The site on this target poses a mixed chemical problem. Helices, a short strand and loops bring oily side chains together with hydroxyls, amides and positively charged lysines and arginines. A binder must cover the oily parts, satisfy the polar ones and avoid crowding either.

The target is a DUF4174 domain-containing protein from Bacteriovoracales. The binder is an antibody Fv, with heavy-chain residues marked H: and light-chain residues marked L:. Nothing here has been made or tested in a laboratory; structures and binding outcomes alike are computed predictions.

Target sequence: MNSVILFSFLISGMLFSGEFRVIQCDETYHNLQSKVLKKNKFLAKDLKLQLQLKKEIQGCQLIGLDGGVKASSKKIFKLETLEALINSMPMRQAELREQGQNN

Starting binder: VH: EVQLQQSGPGLVKPSQTLSLTCAISGDSITSKKFDDNWIRQSPSRGLEWLGRTLFLDVWFNDYAVSVKSRITINPDTSKNQFSLQLNSVTPEDTAVYYCARLLLRLRRAFLVSTKAVWGQGTMVTVSS VL: QAVVTQPASVSGSPGQSITISCTGTSSDVRGYNYISWYQQHPGKAPKLIIYEVSKRASGISYRFSGSKSGNTASLTISGLQAEDEANYYCSSSASGLSFGGGTKVTVL

Modelled complex:
């Protein structure tokens, strides 16, 4: 069994720990979404984004730190849209407050 | 002119589900960059944001951490309405409930409210 | 939970200027350009008066102005009038509404 498949499944089961936000995409859009994230690796890391393949969906969906589906798209997410949506989330606002408290 | 009209019962028994509806007139619930929210107000907690539904090329939902396990907000495009369902209520959920529509603009990667329209408010009492 | 603090009350005489403060954590500097102010009279819904720190909402008197310095935003009401007696709330969040505790303004 491919360890990447097992790891991806375990990460999905652990999304409720609040470690990463996950973009899940079908086979059609996975590589395109990857290219969008790679355009600004620092932003993708700051937003705690990870990308997963999920064959049973059409397009892409965004999974929040609480494990809930926050948005769905028939294609990919634009990086500007991802940043704006994530920055508007309560858990992101808490992250930003924590980062600033060390200043 | 955009207006929000709230409806729903003002008395709910403990452990039941609080259900409210907000009807939008003068604009579509799917208009771009609008944020449709539920907020409540009580003497002990002041103004408390509960959650929202947002159409920004995709449907997006977001809930306050304090209620996320009990709350659902649903858009209904056929009726041009959005709803609040709050499960398993207690007397601490007694409040005036407001719906609010916010016009959002993108500012340096943030969605910022630039205009706001509020419903009239619904007093909801949770009591036996 | 409130992430901003406001004084519980402020009072002034007709014609005076008063200022209400809204202090957030220094940690949220990226959000300081997105402070909003709401006015609420008894029995009424809140009304947006200032957004993005200093921009007046449509139809709001020039007597209302907003500013910021560091992690503190301020709402100033000049030429104080009886109708200004209300509760005033700041919001420190760009899209999610995180309200301060409110400030009751009393016109003497």
């Amino acid at each position: 069994m491919n360890s990447v498949i097992l790891f991806s499944f375990l990460i999905s089961g652990m999304l409720f720990s609040g470690e990463f936000r996950v973009i899940q995409c079908d086979e059609t859009y996975h590589n395109l979404q990857s290219k969008v994230l790679k355009k600004n690796k620092f932003l993708a890391k700051d937003l705690k984004l990870q990308l997963q393949l999920k064959k049973e969906i059409q397009g892409c969906q965004l999974i929040g730190l609480d494990g809930g589906v926050k948005a769905s798209s028939k294609k990919i997410f634009k990086l500007e849209t991802l940043e704006a949506l994530i920055n508007s989330m309560p858990m992101r606002q808490a992250e930003l407050r924590e980062q600033g408290q060390n200043n | 002119e955009v207006q929000l009209q709230q409806s729903g019962p003002g008395l709910v028994k403990p452990s039941q589900t609080l259900s409210l509806t907000c009807a939008i007139s003068g604009d579509s619930i799917t208009s771009k960059k609008f944020d449709d929210n539920w907020i409540r107000q009580s003497p002990s907690r002041g103004l408390e944001w509960l959650g929202r539904t947002l159409f920004l090329d995709v449907w997006f939902n977001d809930y306050a951490v304090s209620v996320k396990s009990r709350i659902t907000i649903n858009p209904d495009t056929s009726k041009n309405q959005f709803s609040l369902q709050l499960n398993s209520v207690t007397p601490e959920d007694t409040a005036v409930y407001y719906c609010a529509r916010l016009l959002l603009r993108l500012r340096r990667a943030f969605l910022v409210s630039t205009k706001a329209v509020w419903g009239q408010g619904t007093m909801v009492t949770v009591s036996s | 939970q409130a992430v901003v603090t406001q004084p519980a009350s402020v009072s002034g005489s007709p014609g005076q200027s008063i200022t209400i403060s809204c202090t957030g954590t220094s940690s949220d500097v990226r959000g300081y350009n997105y402070i909003s102010w709401y006015q609420q009279h008894p029995g009424k819904a809140p009304k947006l008066i200032i957004y993005e720190v200093s921009k007046r909402a449509s139809g709001i008197s020039y007597r209302f102005s907003g500013s910021k310095s560091g992690n503190t935003a301020s709402l100033t009401i000049s030429g104080l009038q009886a109708e200004d007696e209300a509760n005033y709330y700041c919001s420190s969040s760009a899209s999610g509404l995180s309200f301060g505790g409110g400030t009751k303004v009393t016109v003497l």

Numbering runs sequentially along each chain, not by an antibody scheme. The starting binder is the first template, and each variant is compared with the template of the moment.

### Variant 1: H:Ala109 to Gly

The H:Ala109 to Gly variant, in heavy CDR3, is likely to bind the target about as well as the template. Alanine's methyl rests against target Glu83, while its backbone hydrogen-bonds to target Asn87. Glycine gives up the side-chain contact but keeps the hydrogen bond, which may be why little changes. The template stays as it is.

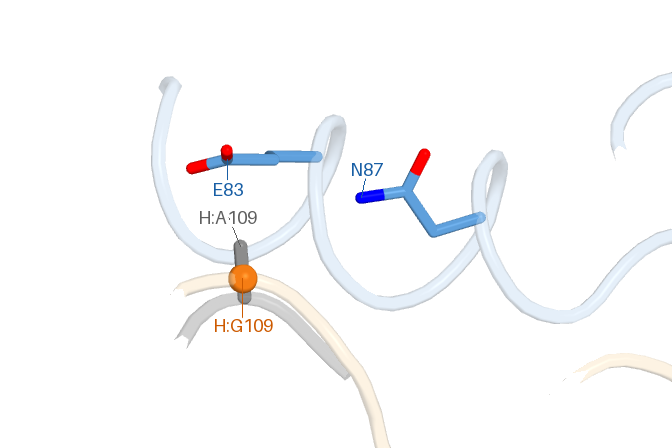
H:Ala109 to Gly near target Glu83 and Asn87, with the old side chain gray, the new residue orange and the target residues blue. Each close-up shows one of several predicted models, with close polar atoms joined by dashes; only those that persist from model to model count as bonds in the text.

### Variant 2: L:Arg30 to Gly

Should L:Arg30 to Gly, in light CDR1, be adopted, the target is predicted to be held far more weakly. Arginine lies at the edge of the interface, only lightly touching target Leu96 and Gln99. With glycine, the model finds no dependable placement of the binder. Losing a long, charged side chain may matter, but such slight contacts don't explain so large a drop. The mutation is not kept.

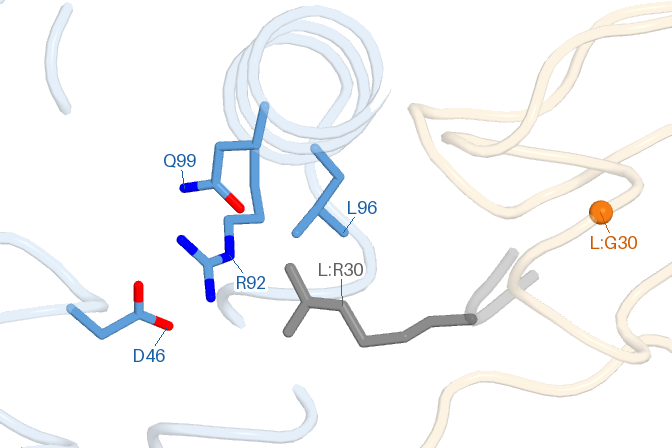
L:Arg30 to Gly, with the variant laid onto the earlier design's pose, near target Asp46, Arg92, Leu96 and Gln99.

### Variant 3: H:Phe60 to Asn with L:Ser93 to Asn

This variant pairs a mutation in heavy CDR2 with one in light CDR3. In prediction it behaves as a compromised binder, and the template is retained. H:Phe60 covers target Lys70, Leu85 and Met89, whereas L:Ser93 has no lasting target contact. The paired variant has no reliable modelled pose. Replacing an oily aromatic ring with a small polar amide plausibly hurts, but the pair cannot show how much each mutation contributes.

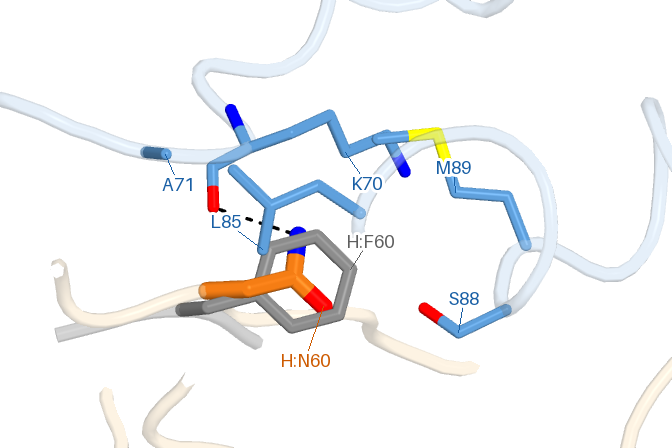
H:Phe60 to Asn near target Lys70, Ala71, Leu85, Ser88 and Met89.

### Variant 4: H:Leu111 to Ile with L:Gly96 to Leu

The variant joining H:Leu111 to Ile, in heavy CDR3, with L:Gly96 to Leu, in light CDR3, is likely to bind the target more avidly than the template. It becomes the new template.

The whole binder shifts. H:Leu111 sits on target Ala84; H:Ile111 instead meets Ser88, Pro90 and Gln93. L:Gly96 grazes Ser88, but L:Leu96 makes no lasting contact. Elsewhere, H:Leu56 now meets Ala84 and H:Val58 meets Phe77, while the side chain of H:Arg52 loses one of its hydrogen bonds to Ser88. The backbone of H:Ala109 trades its hydrogen bond to Asn87 for one to Arg97. The broader contact of isoleucine may help, though the two mutations are not separated.

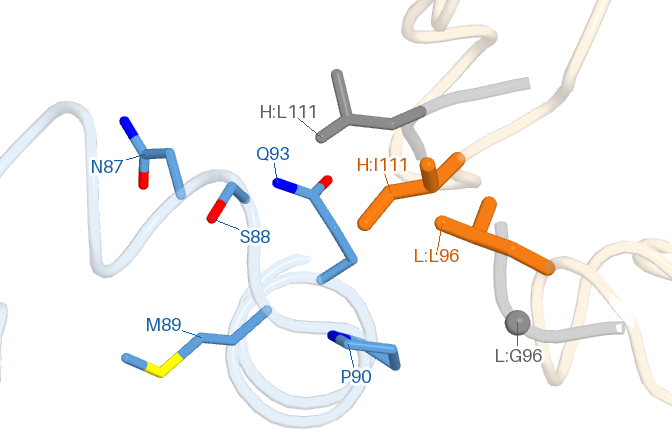
H:Leu111 to Ile with L:Gly96 to Leu, the old binder laid onto the new pose, near target Asn87, Ser88, Met89, Pro90 and Gln93.

### Variant 5: H:Phe60 to Ser

Should H:Phe60 to Ser, in heavy CDR2, be adopted, the target is predicted to be held more weakly. Phenylalanine still covers target Lys70, Leu85 and Met89. Serine's side chain hydrogen-bonds to the backbone of Lys70, but the oily contacts vanish. One new polar contact probably doesn't repay the loss of a large nonpolar surface. The template keeps phenylalanine.

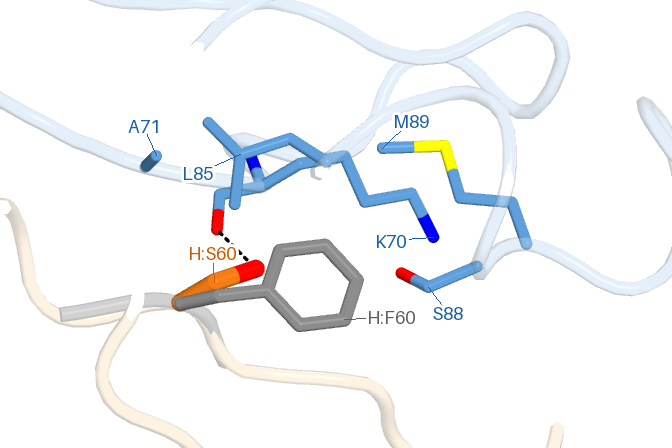
H:Phe60 to Ser near target Lys70, Ala71, Leu85, Ser88 and Met89.

### Variant 6: H:Leu54 to Phe

In prediction, the variant H:Leu54 to Phe, in heavy CDR2, behaves as a badly compromised binder. H:Leu54 has no lasting contact with the target, so there is no lost partner to blame. With phenylalanine, the modelled binder no longer settles in a trustworthy position. The larger ring may disturb the fit, but the contacts cannot confirm it. Leucine remains in the template.

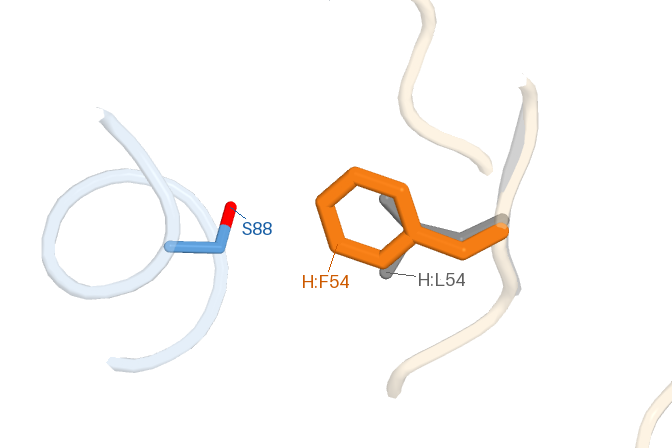
H:Leu54 to Phe, with the variant laid onto the earlier design's pose, near target Ser88.

### Variant 7: H:Ala109 to Gln

The H:Ala109 to Gln variant, again in heavy CDR3, is likely to bind the target less avidly than the template. In the shifted pose, alanine touches target Leu96 and Arg97, and its backbone hydrogen-bonds to Arg97. Glutamine keeps the Leu96 contact, while its backbone bonds to Gln93 instead. Nearby, H:Val58 loses Phe77 and H:Ile111 loses Pro90. The longer side chain probably costs more in fit than it earns. Alanine stays.

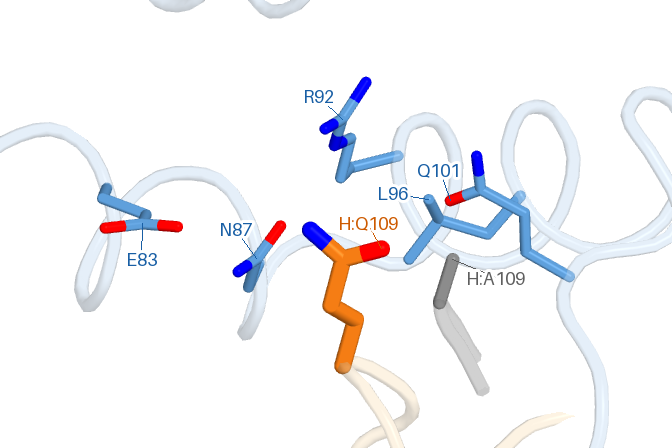
H:Ala109 to Gln, the old binder laid onto the new pose, near target Glu83, Asn87, Arg92, Leu96 and Gln101.

### Variant 8: H:Leu56 to His

Should H:Leu56 to His, in heavy CDR2, be adopted, the target is predicted to be held far more tightly. The mutation enters the template. Leucine leans on target Ala84 and Leu85; histidine keeps Ala84 but exchanges Leu85 for Thr81. A ring with polar atoms may suit the neighborhood of a threonine hydroxyl better than a purely oily chain does. Still, this modest exchange does not fully account for the size of the gain.

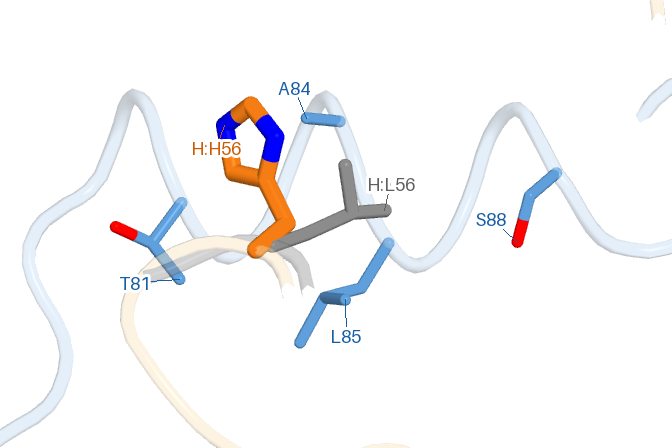
H:Leu56 to His near target Thr81, Ala84, Leu85 and Ser88.

### Variant 9: H:Trp59 to Tyr with H:Ile111 to Leu

The variant combining H:Trp59 to Tyr, in heavy CDR2, with H:Ile111 to Leu, in heavy CDR3, behaves in prediction as a severely compromised binder. The template is unchanged. Both tryptophan and tyrosine only skim target Lys70, Ala71 and Ser72. At position 111, contact moves from Gln93 to Ser88. H:Lys68 even gains a salt bridge with Asp66, which does not rescue the variant. The altered contact at 111 may contribute, but neither mutation can be blamed alone.

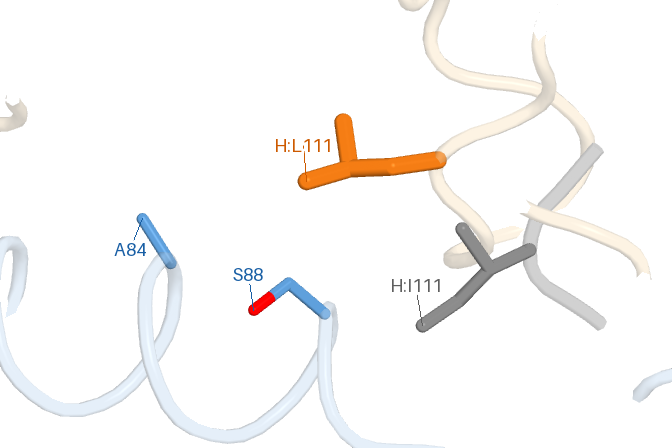
H:Ile111 to Leu, the old binder laid onto the new pose, near target Ala84 and Ser88.

### Variant 10: H:Asp57 to Leu with L:Asp28 to Gly

The variant pairing H:Asp57 to Leu, in heavy CDR2, with L:Asp28 to Gly, in light CDR1, is likely to bind the target far less avidly than the template. H:Asp57 both touches and hydrogen-bonds to target Thr81; L:Asp28 lies lightly against Arg97. The variant yields no dependable pose. Leucine's side chain cannot replace that hydrogen bond, a plausible part of the loss, but the two mutations remain entangled. Both aspartates stay.

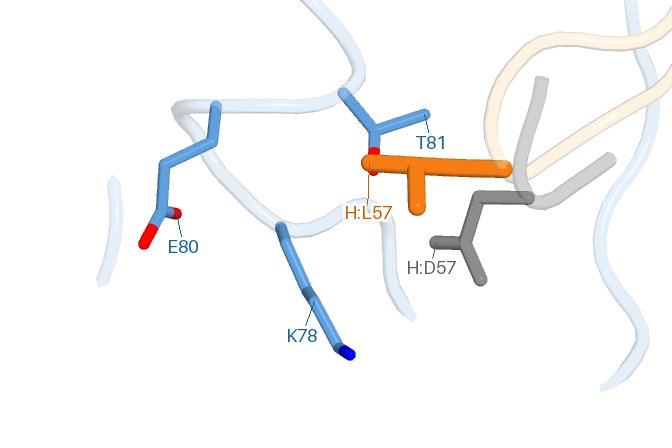
H:Asp57 to Leu, with the variant laid onto the earlier design's pose, near target Lys78, Glu80 and Thr81.

### Variant 11: H:Arg108 to Gln

Should H:Arg108 to Gln, in heavy CDR3, be adopted, the target is predicted to be held about equally tightly. Arginine only brushes target Arg97, and glutamine makes no lasting contact. Since both of those arginines are positively charged, little favorable interaction is probably lost. The template keeps H:Arg108.

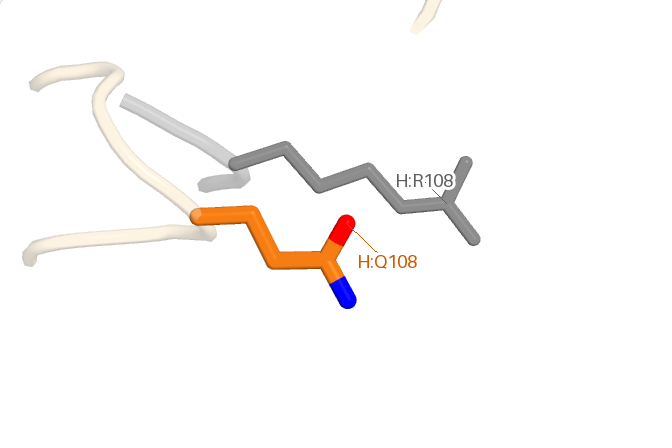
H:Arg108 to Gln, with no target residue close enough to be drawn.

### Variant 12: L:Asp28 to Gln

In prediction, the variant L:Asp28 to Gln, in light CDR1, behaves as a compromised binder. Aspartate lies lightly against target Arg97; glutamine has no steady partner. Removing a negative charge near a positive one plausibly weakens the attraction, even without a formal salt bridge in the model. Aspartate is retained.

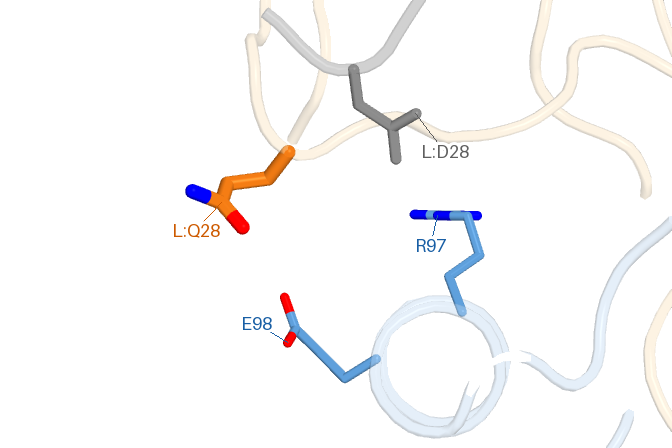
L:Asp28 to Gln near target Arg97 and Glu98.

### Variant 13: L:Arg30 to Thr

The L:Arg30 to Thr variant, in light CDR1, is likely to bind the target less avidly than the template. Arginine lightly meets target Arg97, Gly100 and Gln101; threonine reaches only Arg97 and Gln101. The backbone of H:Phe110 gains a hydrogen bond to Gln93, without a predicted net benefit. The shorter side chain's reduced reach may contribute. Arginine stays.

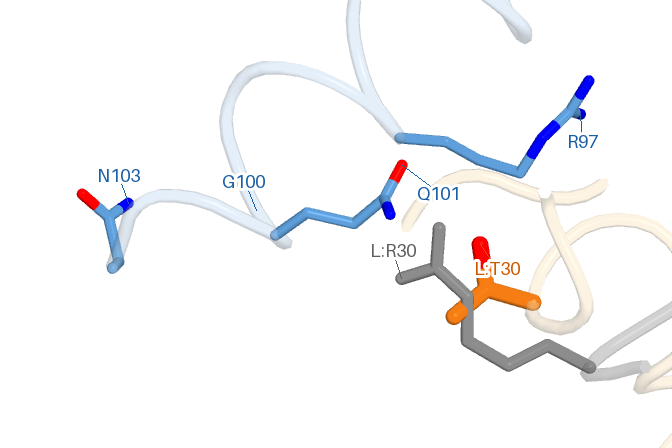
L:Arg30 to Thr near target Arg97, Gly100, Gln101 and Asn103.

### Variant 14: H:Val58 to Ile

Should H:Val58 to Ile, in heavy CDR2, be adopted, the target is predicted to be held far more weakly. Valine fits against target Ser73 and Phe77. Isoleucine keeps Phe77 and adds Thr81 and Leu85, but loses Ser73, and H:Asp57 no longer rests against Thr81. The added bulk may disturb its neighbor, so more oily contact is not automatically better. Valine remains.

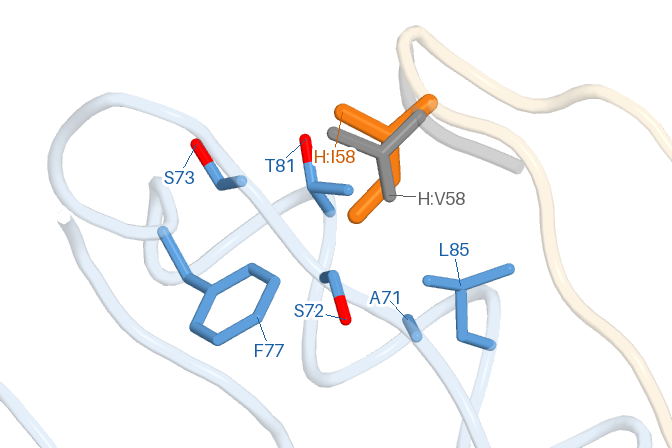
H:Val58 to Ile near target Ala71, Ser72, Ser73, Phe77, Thr81 and Leu85.

### Variant 15: H:Ile111 to Val

In prediction, the variant H:Ile111 to Val, in heavy CDR3, behaves as a compromised binder. Isoleucine's side chain lies against target Gln93. Valine loses that contact, although its backbone gains a hydrogen bond to the same residue. The smaller side chain probably covers too little surface. The template keeps isoleucine.

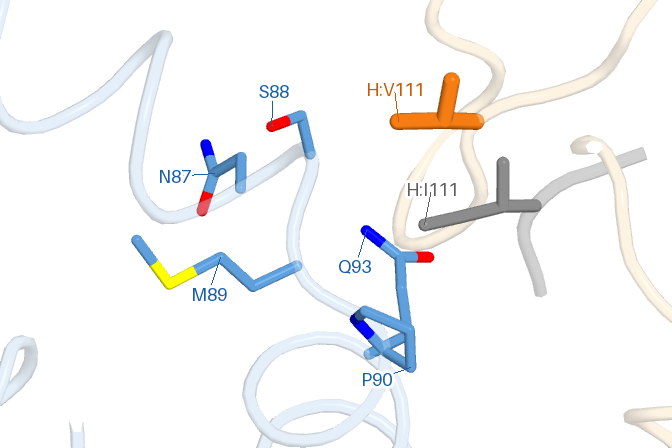
H:Ile111 to Val near target Asn87, Ser88, Met89, Pro90 and Gln93.

### Variant 16: H:Ala109 to Gly

The H:Ala109 to Gly variant, now tried in the current template, is likely to bind the target more avidly than that template, and is carried forward. Alanine touches target Leu96 and Arg97 and makes one backbone hydrogen bond, to Arg97. Glycine loses the side-chain contacts, but its backbone bonds to Gln93, Arg97 and Asn102. H:Leu106 also gains Asn87, and H:Arg108 gains Asn102. Glycine's small size may allow this closer backbone approach; in the original pose, the same mutation brought no such gain.

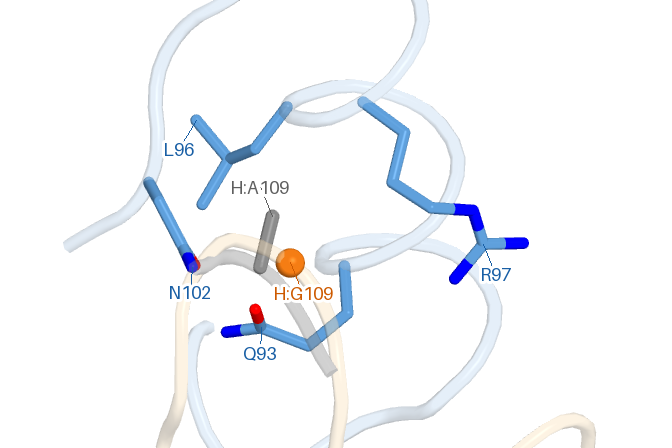
H:Ala109 to Gly near target Gln93, Leu96, Arg97 and Asn102.

### The final design and its lessons

This last variant is the best design overall, with predicted binding far stronger than the starting binder's. It carries H:Leu56 to His, H:Ala109 to Gly, H:Leu111 to Ile and L:Gly96 to Leu.

Final binder: VH: EVQLQQSGPGLVKPSQTLSLTCAISGDSITSKKFDDNWIRQSPSRGLEWLGRTLFHDVWFNDYAVSVKSRITINPDTSKNQFSLQLNSVTPEDTAVYYCARLLLRLRRGFIVSTKAVWGQGTMVTVSS VL: QAVVTQPASVSGSPGQSITISCTGTSSDVRGYNYISWYQQHPGKAPKLIIYEVSKRASGISYRFSGSKSGNTASLTISGLQAEDEANYYCSSSASLLSFGGGTKVTVL

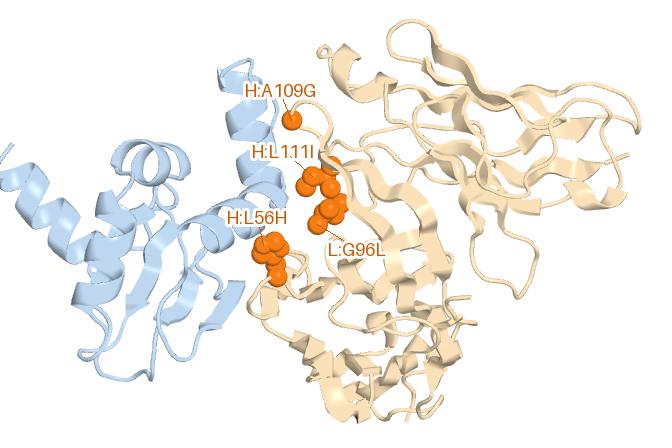
The whole final complex, with the target pale blue, the binder pale orange and the side chains that differ from the start shown as orange spheres.

The predictions favor a heavy-chain-centered interface. In CDR2, position 60 wants a large oily ring over target Lys70, Leu85 and Met89; serine is predicted to be worse, and asparagine also fails, though in a pair. Position 58 favors compact valine over bulkier isoleucine. Histidine suits position 56, beside Thr81 and Ala84. H:Asp57 is worth keeping for its hydrogen bond to Thr81, though its only replacement came with another mutation. Phenylalanine at position 54 is best avoided.

In CDR3, position 111 favors isoleucine, which meets Met89, Pro90 and Gln93 in the final model. Valine is predicted to be weaker; the evidence against leucine comes only from paired mutations. Position 109 favors a very small residue: glycine helps in the later pose, while glutamine hurts. Position 108 tolerates glutamine in an earlier template, but that swap is untested now that H:Arg108 meets Asn102.

At the light-chain edge, the predictions favor keeping L:Arg30 and L:Asp28, despite their slight contacts. The value of leucine at L:96 remains unresolved. Overall, this target seems to want a fitted oily surface with well-placed polar partners, not simply more bulk or more hydrogen bonds.